Student: The target is a zinc finger domain-containing protein from Campylobacterales, possibly just one domain of it: MFDIATISTAVGSVKTAIEIAKLIKESSGSLQKAELDLKLAELITSLADVKLQMADIKDALLESENEKKELKAKLALQAKLEFEMPYYWTIEEDGEKDGPFCQLCYDKEKKLIRLQDLQDGEWLCHSCGKLFKDKTYTSRNYY

My starting design is an antibody Fv: VH: QVQLKESGPGLVAPSQSLSITCTVSGFSLTNREVNWVRQPPGKGLEWLGMIWGTGTTNYNSALKSRLSISKDNSKSQVFLKMNSLHTDDTARYYCARSFFRGLKYWGQGTTLTVSS VL: DIQMTQSPASLSASVGETVTITCRASGNINTNLAWYQQKQGKSPQLLVYYASKLLDGVPSRFSGSGSGTQYSLKINSLQPEDFGSYYCQHEKGYLYTFGGGTKLEIK

In silico complex, binder last:
């Protein structure tokens, strides 16, 4: 989860590292070895914290971008879907219709499954088995 | 905007295997079928097979024993594999997305030459 | 197992002429037929689907017709950019079949 608190903590850690480095530079000729070693250890710790925080920020940004892409894809599909009884069609960018797609598979699982044309006005979904009849369907029993 | 682009090895020796990749954009491989079509030099179009959004495949019956189509939905890639190549497999290979009873969106194709 | 027989295999015509390319199926395909244009060195482009529906952006001088086993692509008033190859295609049971093609050459 990306938030302002994570950024603020990372900025704080960078500021701490900069102050330690500045102190070491300004006092390098007057510090005892033990004091220098302690300040260097604090600097290393602060930089390690920055490294971890930057990795977390990167992961959060990647996750946010992936969620954004998924939401855009779902919205784009829903906006291009047209129901023409008894099934669905999608509208291509040039206005052409592609389909037909199984109404049941889309309504239940948001899946676009192309229907198989059985001819004589019948269409079959091989995924769920539902049979659809278009406007041209006629019973052969009475010919 | 729907786009497809093929990439492959260009030149392959006889009896070896082929792998061609189709990279797509502007649509989800979970929602649309992708087809493979080839064209030998100076000859017509030959449909090879397709892969559905669900991963189901259909193949040209004459080539079925040598073909395999697979995909990686997260990478937006479709793969064509063909075994036991011979010189008659020299062709330009296309991937194309299905549209109502036809193939509306085509890649530019990649040429495969099978030669020693 | 529908076979598509396309004729003629080669055709020469002048700019301004009208030409007809035919595609015959070995069985009734109920208008499930598409037409493609392929210019030299380019990918095929869908022109017509469902036997007679022109894809958006295709010039109105192209028209498809037919029913049952006999289908035609007609090109009125040929233009220089119409030079190339033409293919019919049928789909049944998620299996696609192309015709042998027609090479259209401008005289």

How does it sit?

Tutor: Every structure and binding verdict here is computed, not measured. Numbering runs sequentially along each chain, heavy (HC) and light (LC). HC Arg32 and Arg97 form salt bridges with target Glu92 and Asp98, and HC Phe99 and Phe100 lie against the neighbouring strands and loop. HC Lys104 pairs with target Asp94, HC Arg101 with Asp117, and HC Glu33 with Arg114. The LC meets target Glu96 and the stretch around Gln116. This design is our first template, the best so far.

Student: Would ordering asparagine in place of HC Glu33, with tyrosine in place of HC Phe99, give me a better binder?

Tutor: No, an equivalent one is predicted, so the template stays. Glu33 pairs with target Arg114, and Phe99 rests on Glu92 and Glu96 through Asp98. The variant docks differently, with Asn33 against target Leu52 and Tyr99 against target Asp56, so it says little about the original site.

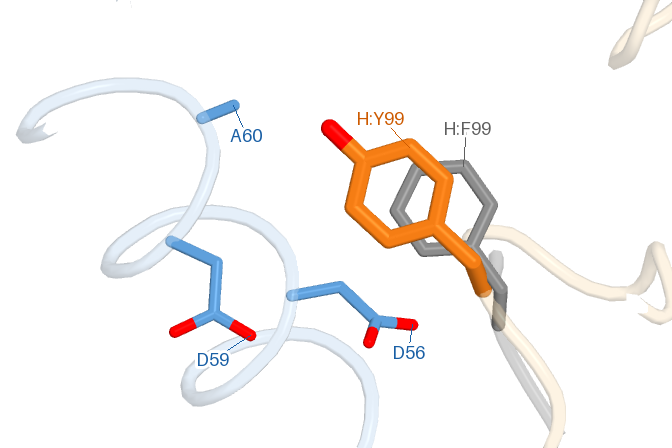
Tyrosine in place of HC Phe99 near target Asp56, Asp59 and Ala60, with the old binder laid onto the new pose (old side chain gray, new orange, target blue). These views use one predicted model apiece and draw its polar contacts as dashes; the text counts only contacts that most of the models share.

Student: In what direction would tyrosine in place of HC Arg32, with aspartate in place of LC Tyr94, move binding?

Tutor: Downward, by prediction. Tyr32 leans on target Leu112, giving up arginine's salt bridges and its hydrogen bond to Thr90. Asp94 hydrogen-bonds to target Gln116 but loses tyrosine's other contacts. Either replacement could be responsible.

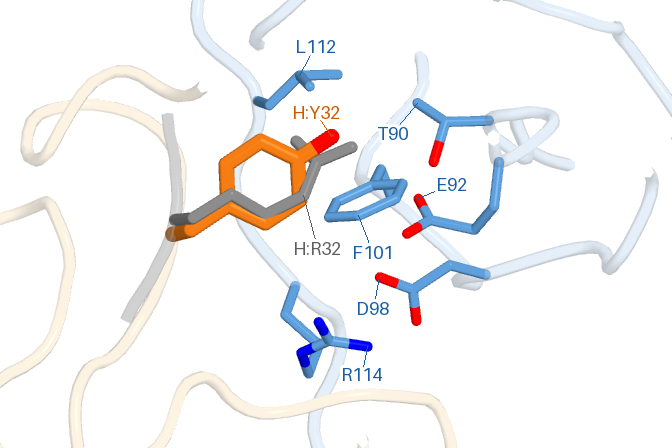
Tyrosine in place of HC Arg32, with target Thr90, Glu92, Asp98 and Leu112.

Student: Is leucine in place of LC Tyr94 worth synthesizing for tighter binding?

Tutor: Yes, likely: it is predicted to bind better and becomes the template. Tyrosine's hydrogen bonds to the backbone of target Arg114 and Gln116 go, and leucine nestles against Arg114. HC Trp52 now reaches target Gln116 and His126, and HC Arg32 reaches Phe101, though LC Asn30 leaves Gln119. Perhaps the smaller side chain lets its neighbours settle closer.

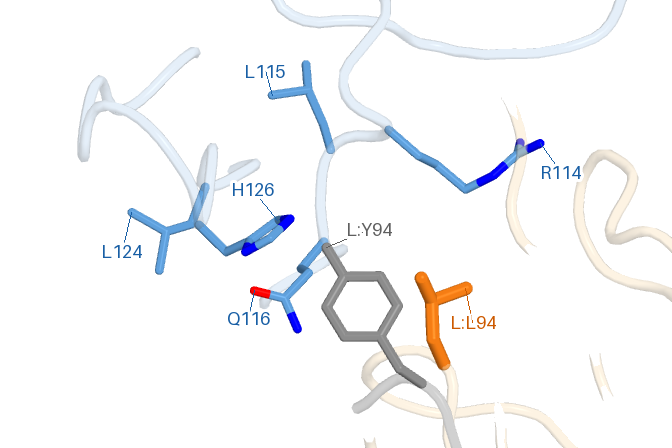
Leucine in place of LC Tyr94, with target Arg114, Gln116 and His126.

Student: Rate lysine in place of HC Ser98, together with aspartate in place of LC Leu55.

Tutor: Very harmful, the prediction says, and no reliable pose emerges. Ser98 only grazes target Asp98 and Arg114, while Leu55 rests on target Glu96. Lysine might crowd Arg114, or aspartate might repel Glu96; this round cannot separate them.

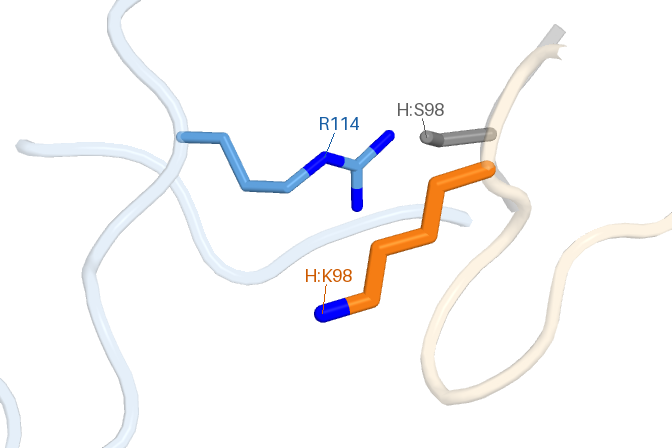
Lysine in place of HC Ser98, with target Arg114.

Student: Is serine in place of HC Thr56 a favourable change?

Tutor: It is predicted to be neutral. Threonine touches target His126, whereas serine, a methyl group smaller, hardly reaches it. That contact seems dispensable.

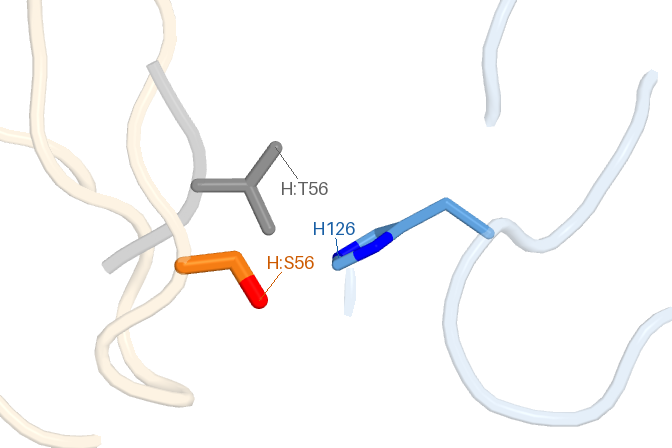
Serine in place of HC Thr56, with target His126.

Student: Imagine the template with only aspartate in place of HC Asn31. How would affinity compare?

Tutor: Expected affinity is roughly unchanged. These similarly shaped residues both lie against target Leu112, and the added charge finds no partner.

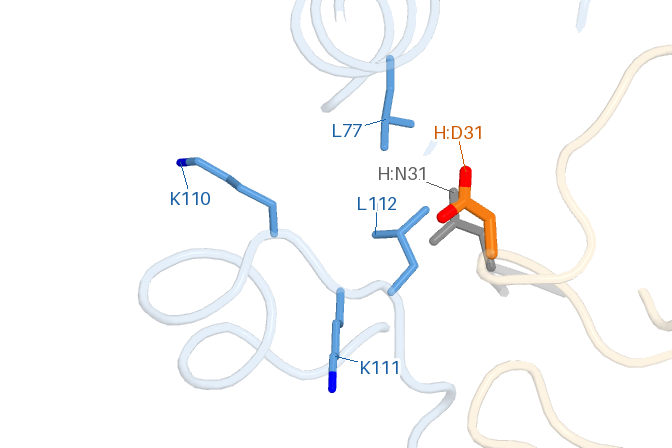
Aspartate in place of HC Asn31, with target Lys110, Lys111 and Leu112.

Student: Would ordering lysine in place of HC Arg32 get me a better binder?

Tutor: No, a comparable one in the model. Lysine keeps the bridges to target Glu92 and Asp98, the hydrogen bond to Thr90 and the contact with Phe101. Either long, positive side chain apparently serves.

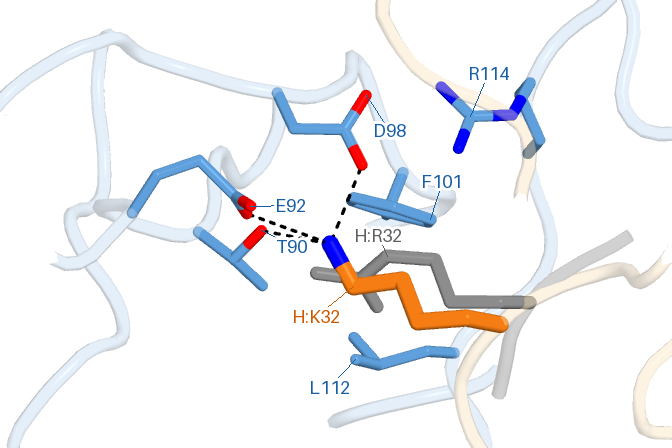
Lysine in place of HC Arg32, with target Thr90, Glu92, Asp98 and Phe101.

Student: Which way does binding go with aspartate in place of HC Asn31 and alanine in place of HC Glu33?

Tutor: Sharply downward, as modelled. The pair leaves target Leu112 and Arg114 for a different pose near Leu52. Asp31 alone is neutral, which points to Ala33 or the combination. Losing the Arg114 salt bridge may dislodge the binder, although the earlier Asn33 variant finds an equally good alternative pose.

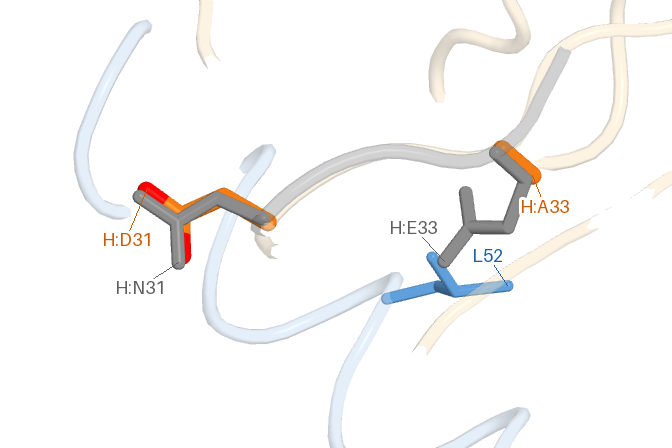
Aspartate in place of HC Asn31 and alanine in place of HC Glu33, near target Leu52, with the old binder laid onto the new pose.

Student: Is arginine in place of HC Phe99 worth making?

Tutor: No, it is predicted to bind far worse. Phenylalanine's broad contact with target Glu92 and Glu96 through Asp98 disappears, and the binder shifts, with Arg99 bridging to target Glu63. Despite the surrounding acids, this spot seems to suit a flat ring better than another charge.

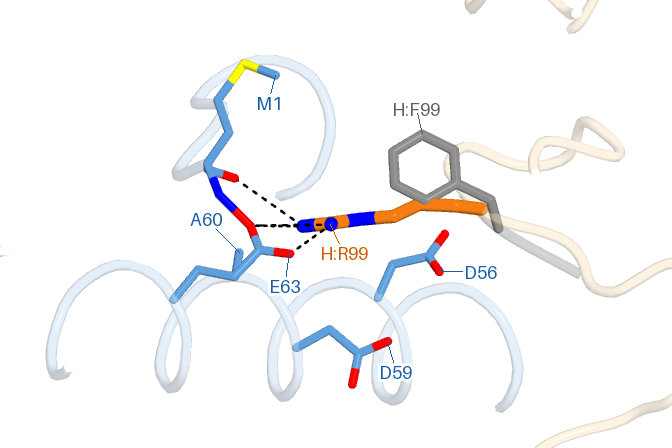
Arginine in place of HC Phe99 near target Asp59 and Glu63, with the old binder laid onto the new pose.

Student: How do you rate aspartate in place of HC Ser98?

Tutor: Strongly harmful, by prediction. Like serine, it only brushes target Asp98 and Arg114, while HC Arg32 loses target Phe101 and LC Asp56 sits near the like-charged target Glu96. These small shifts hardly explain the drop; an extra acid beside the target's Asp98 may be costly.

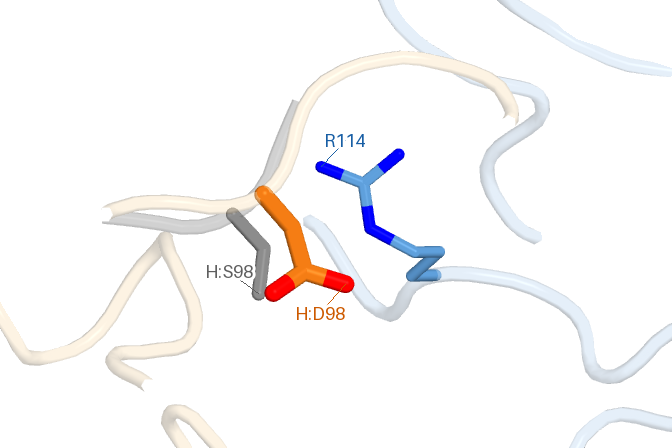
Aspartate in place of HC Ser98, with target Arg114.

Student: Would glutamine in place of HC Lys104 be favourable?

Tutor: No, the model finds it very unfavourable. Lysine's salt bridge to target Asp94 is gone, glutamine holds no lasting contact, and the pose changes. That charge probably helps anchor the binder.

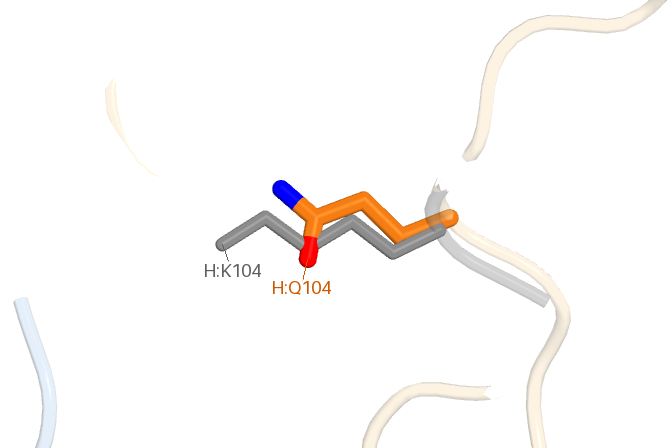
Glutamine in place of HC Lys104, with the old binder laid onto the new pose and no target residue near enough to draw.

Student: Suppose the template has glycine in place of HC Arg32 and tyrosine in place of HC Arg97. How does affinity compare?

Tutor: Predicted affinity is far lower, with no dependable pose. Both arginines bridge to target Glu92 and Asp98, so removing them together plausibly leaves those acids unpartnered. Their separate shares are unknown.

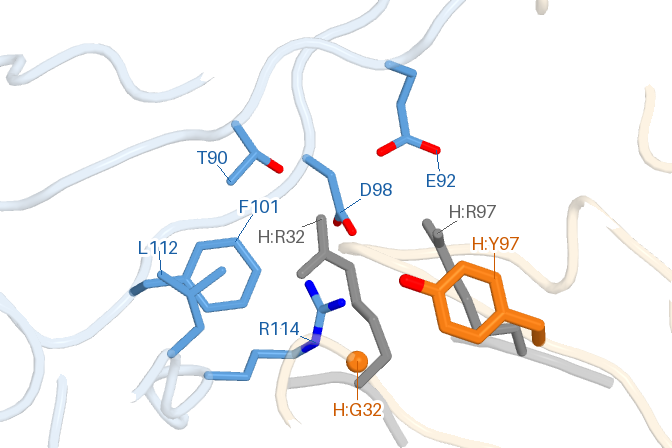
Glycine in place of HC Arg32 and tyrosine in place of HC Arg97, laid onto the template's pose by target Glu92 and Asp98.

Student: Would I get a better binder by ordering glycine in place of HC Phe99?

Tutor: No, a much worse one is expected, and its placement is uncertain. Glycine has no side chain to cover the target surface around Glu92 and Lys97, and may also loosen the loop.

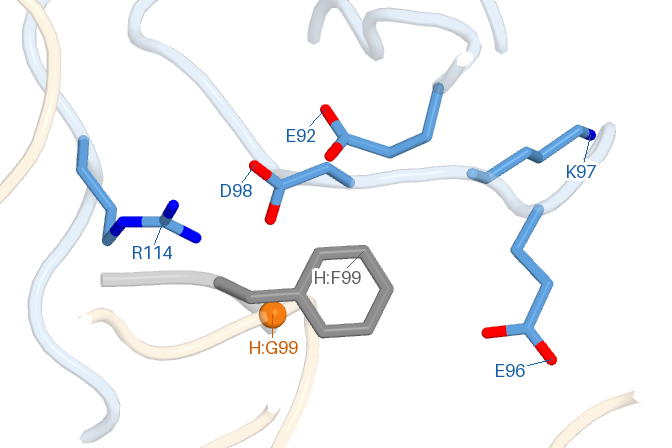
Glycine in place of HC Phe99, with target Glu92, Glu96, Lys97 and Asp98.

Student: Where would alanine in place of LC Leu55, with serine in place of LC Asp56, move binding?

Tutor: Upward in the prediction, making this the template. Alanine largely gives up leucine's contact with target Glu96. Serine keeps the backbone hydrogen bond to Glu96 and fits against it and Asp94. HC Lys104 gains a bridge to Glu96, and LC Tyr49 presses against it too. Less bulk and less negative charge could both help; neither replacement is tested alone.

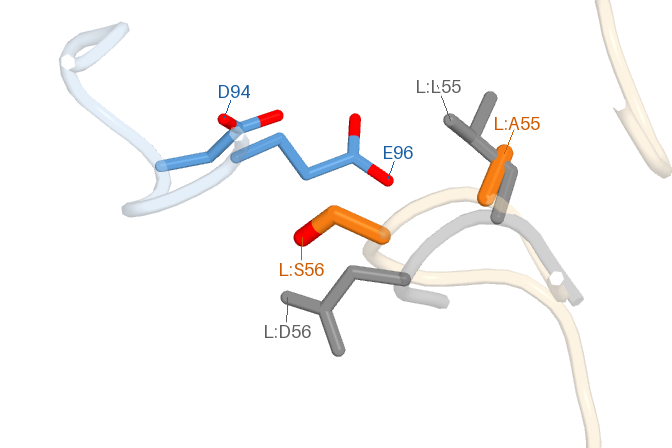
Alanine in place of LC Leu55 and serine in place of LC Asp56, with target Asp94 and Glu96.

Student: Is lysine in place of HC Arg32, plus glycine in place of HC Ser98, worth synthesizing?

Tutor: No, it is predicted to bind worse. Lysine keeps the salt bridges and glycine, like serine, scarcely meets the target, but HC Trp52 loses target Gln116. Lys32 is neutral on the previous template, so suspicion falls on glycine, perhaps through added loop flexibility.

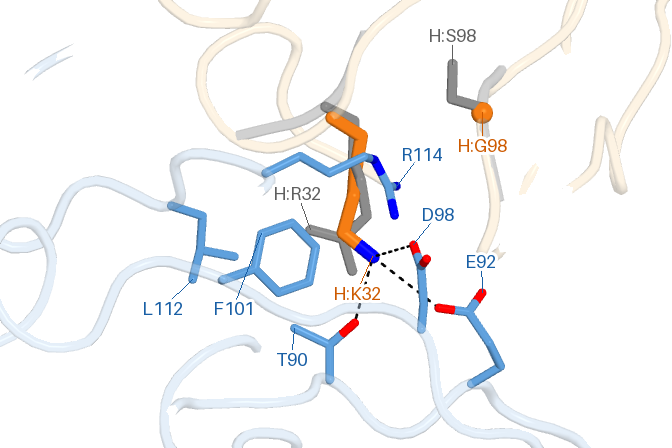
Lysine in place of HC Arg32 and glycine in place of HC Ser98, with target Glu92, Asp98 and Arg114.

Student: Rate tyrosine in place of HC Phe100.

Tutor: Neutral, according to the model. Both rings lie against target Trp89 and Pro100, and the backbone hydrogen bond to Asp98 persists. LC Asn30 gains a hydrogen bond to the target's Gln119 backbone, without evident benefit.

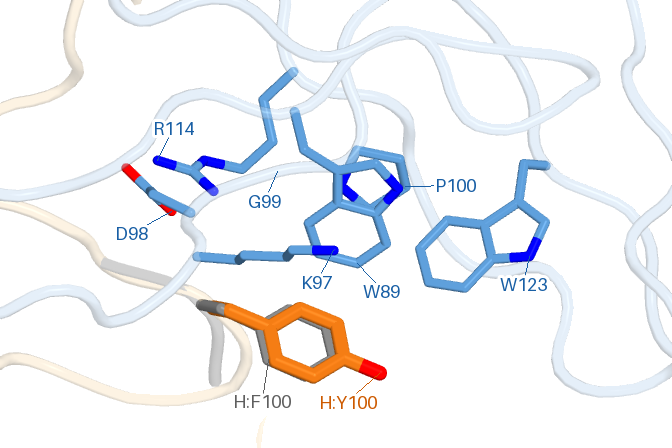
Tyrosine in place of HC Phe100, with target Trp89, Asp98 and Pro100.

Student: Is serine in place of LC Gly93 favourable?

Tutor: Neither favourable nor harmful, by prediction. Glycine skims target Gln116, and serine skims Gln116 and Asp117, forming nothing substantial.

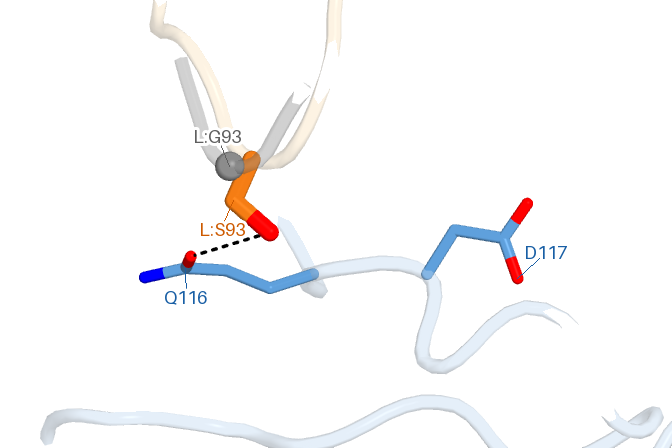
Serine in place of LC Gly93, with target Gln116 and Asp117.

Student: Which design comes out best?

Tutor: The template carrying LC Ala55, Ser56 and Leu94: VH: QVQLKESGPGLVAPSQSLSITCTVSGFSLTNREVNWVRQPPGKGLEWLGMIWGTGTTNYNSALKSRLSISKDNSKSQVFLKMNSLHTDDTARYYCARSFFRGLKYWGQGTTLTVSS VL: DIQMTQSPASLSASVGETVTITCRASGNINTNLAWYQQKQGKSPQLLVYYASKLASGVPSRFSGSGSGTQYSLKINSLQPEDFGSYYCQHEKGLLYTFGGGTKLEIK

It is predicted to bind far better than the start, with moderate confidence in the modelled interface.

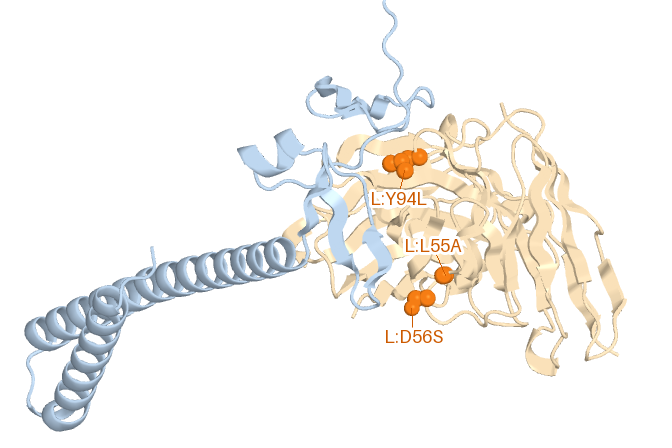
The whole final complex, target pale blue and binder pale orange, with side chains that differ from the start as orange spheres.

Student: So what does this target want from a binder?

Tutor: The predictions favour positive charges facing its acidic patch: arginine or lysine at HC 32, alongside HC Arg97, for target Glu92 and Asp98, and HC Lys104 for Asp94 and Glu96. They favour phenylalanine at HC 99, either phenylalanine or tyrosine at HC 100, and HC Glu33 and LC Leu94 against target Arg114. Beside target Glu96, the small, uncharged pair LC Ala55 and Ser56 does best.

They argue against stripping those positive charges, putting glycine or arginine at HC 99, or disturbing HC Ser98, since every variant changing it fares worse despite its slight contact. Conservative replacements at HC 31, HC 56 and LC 93 make little predicted difference.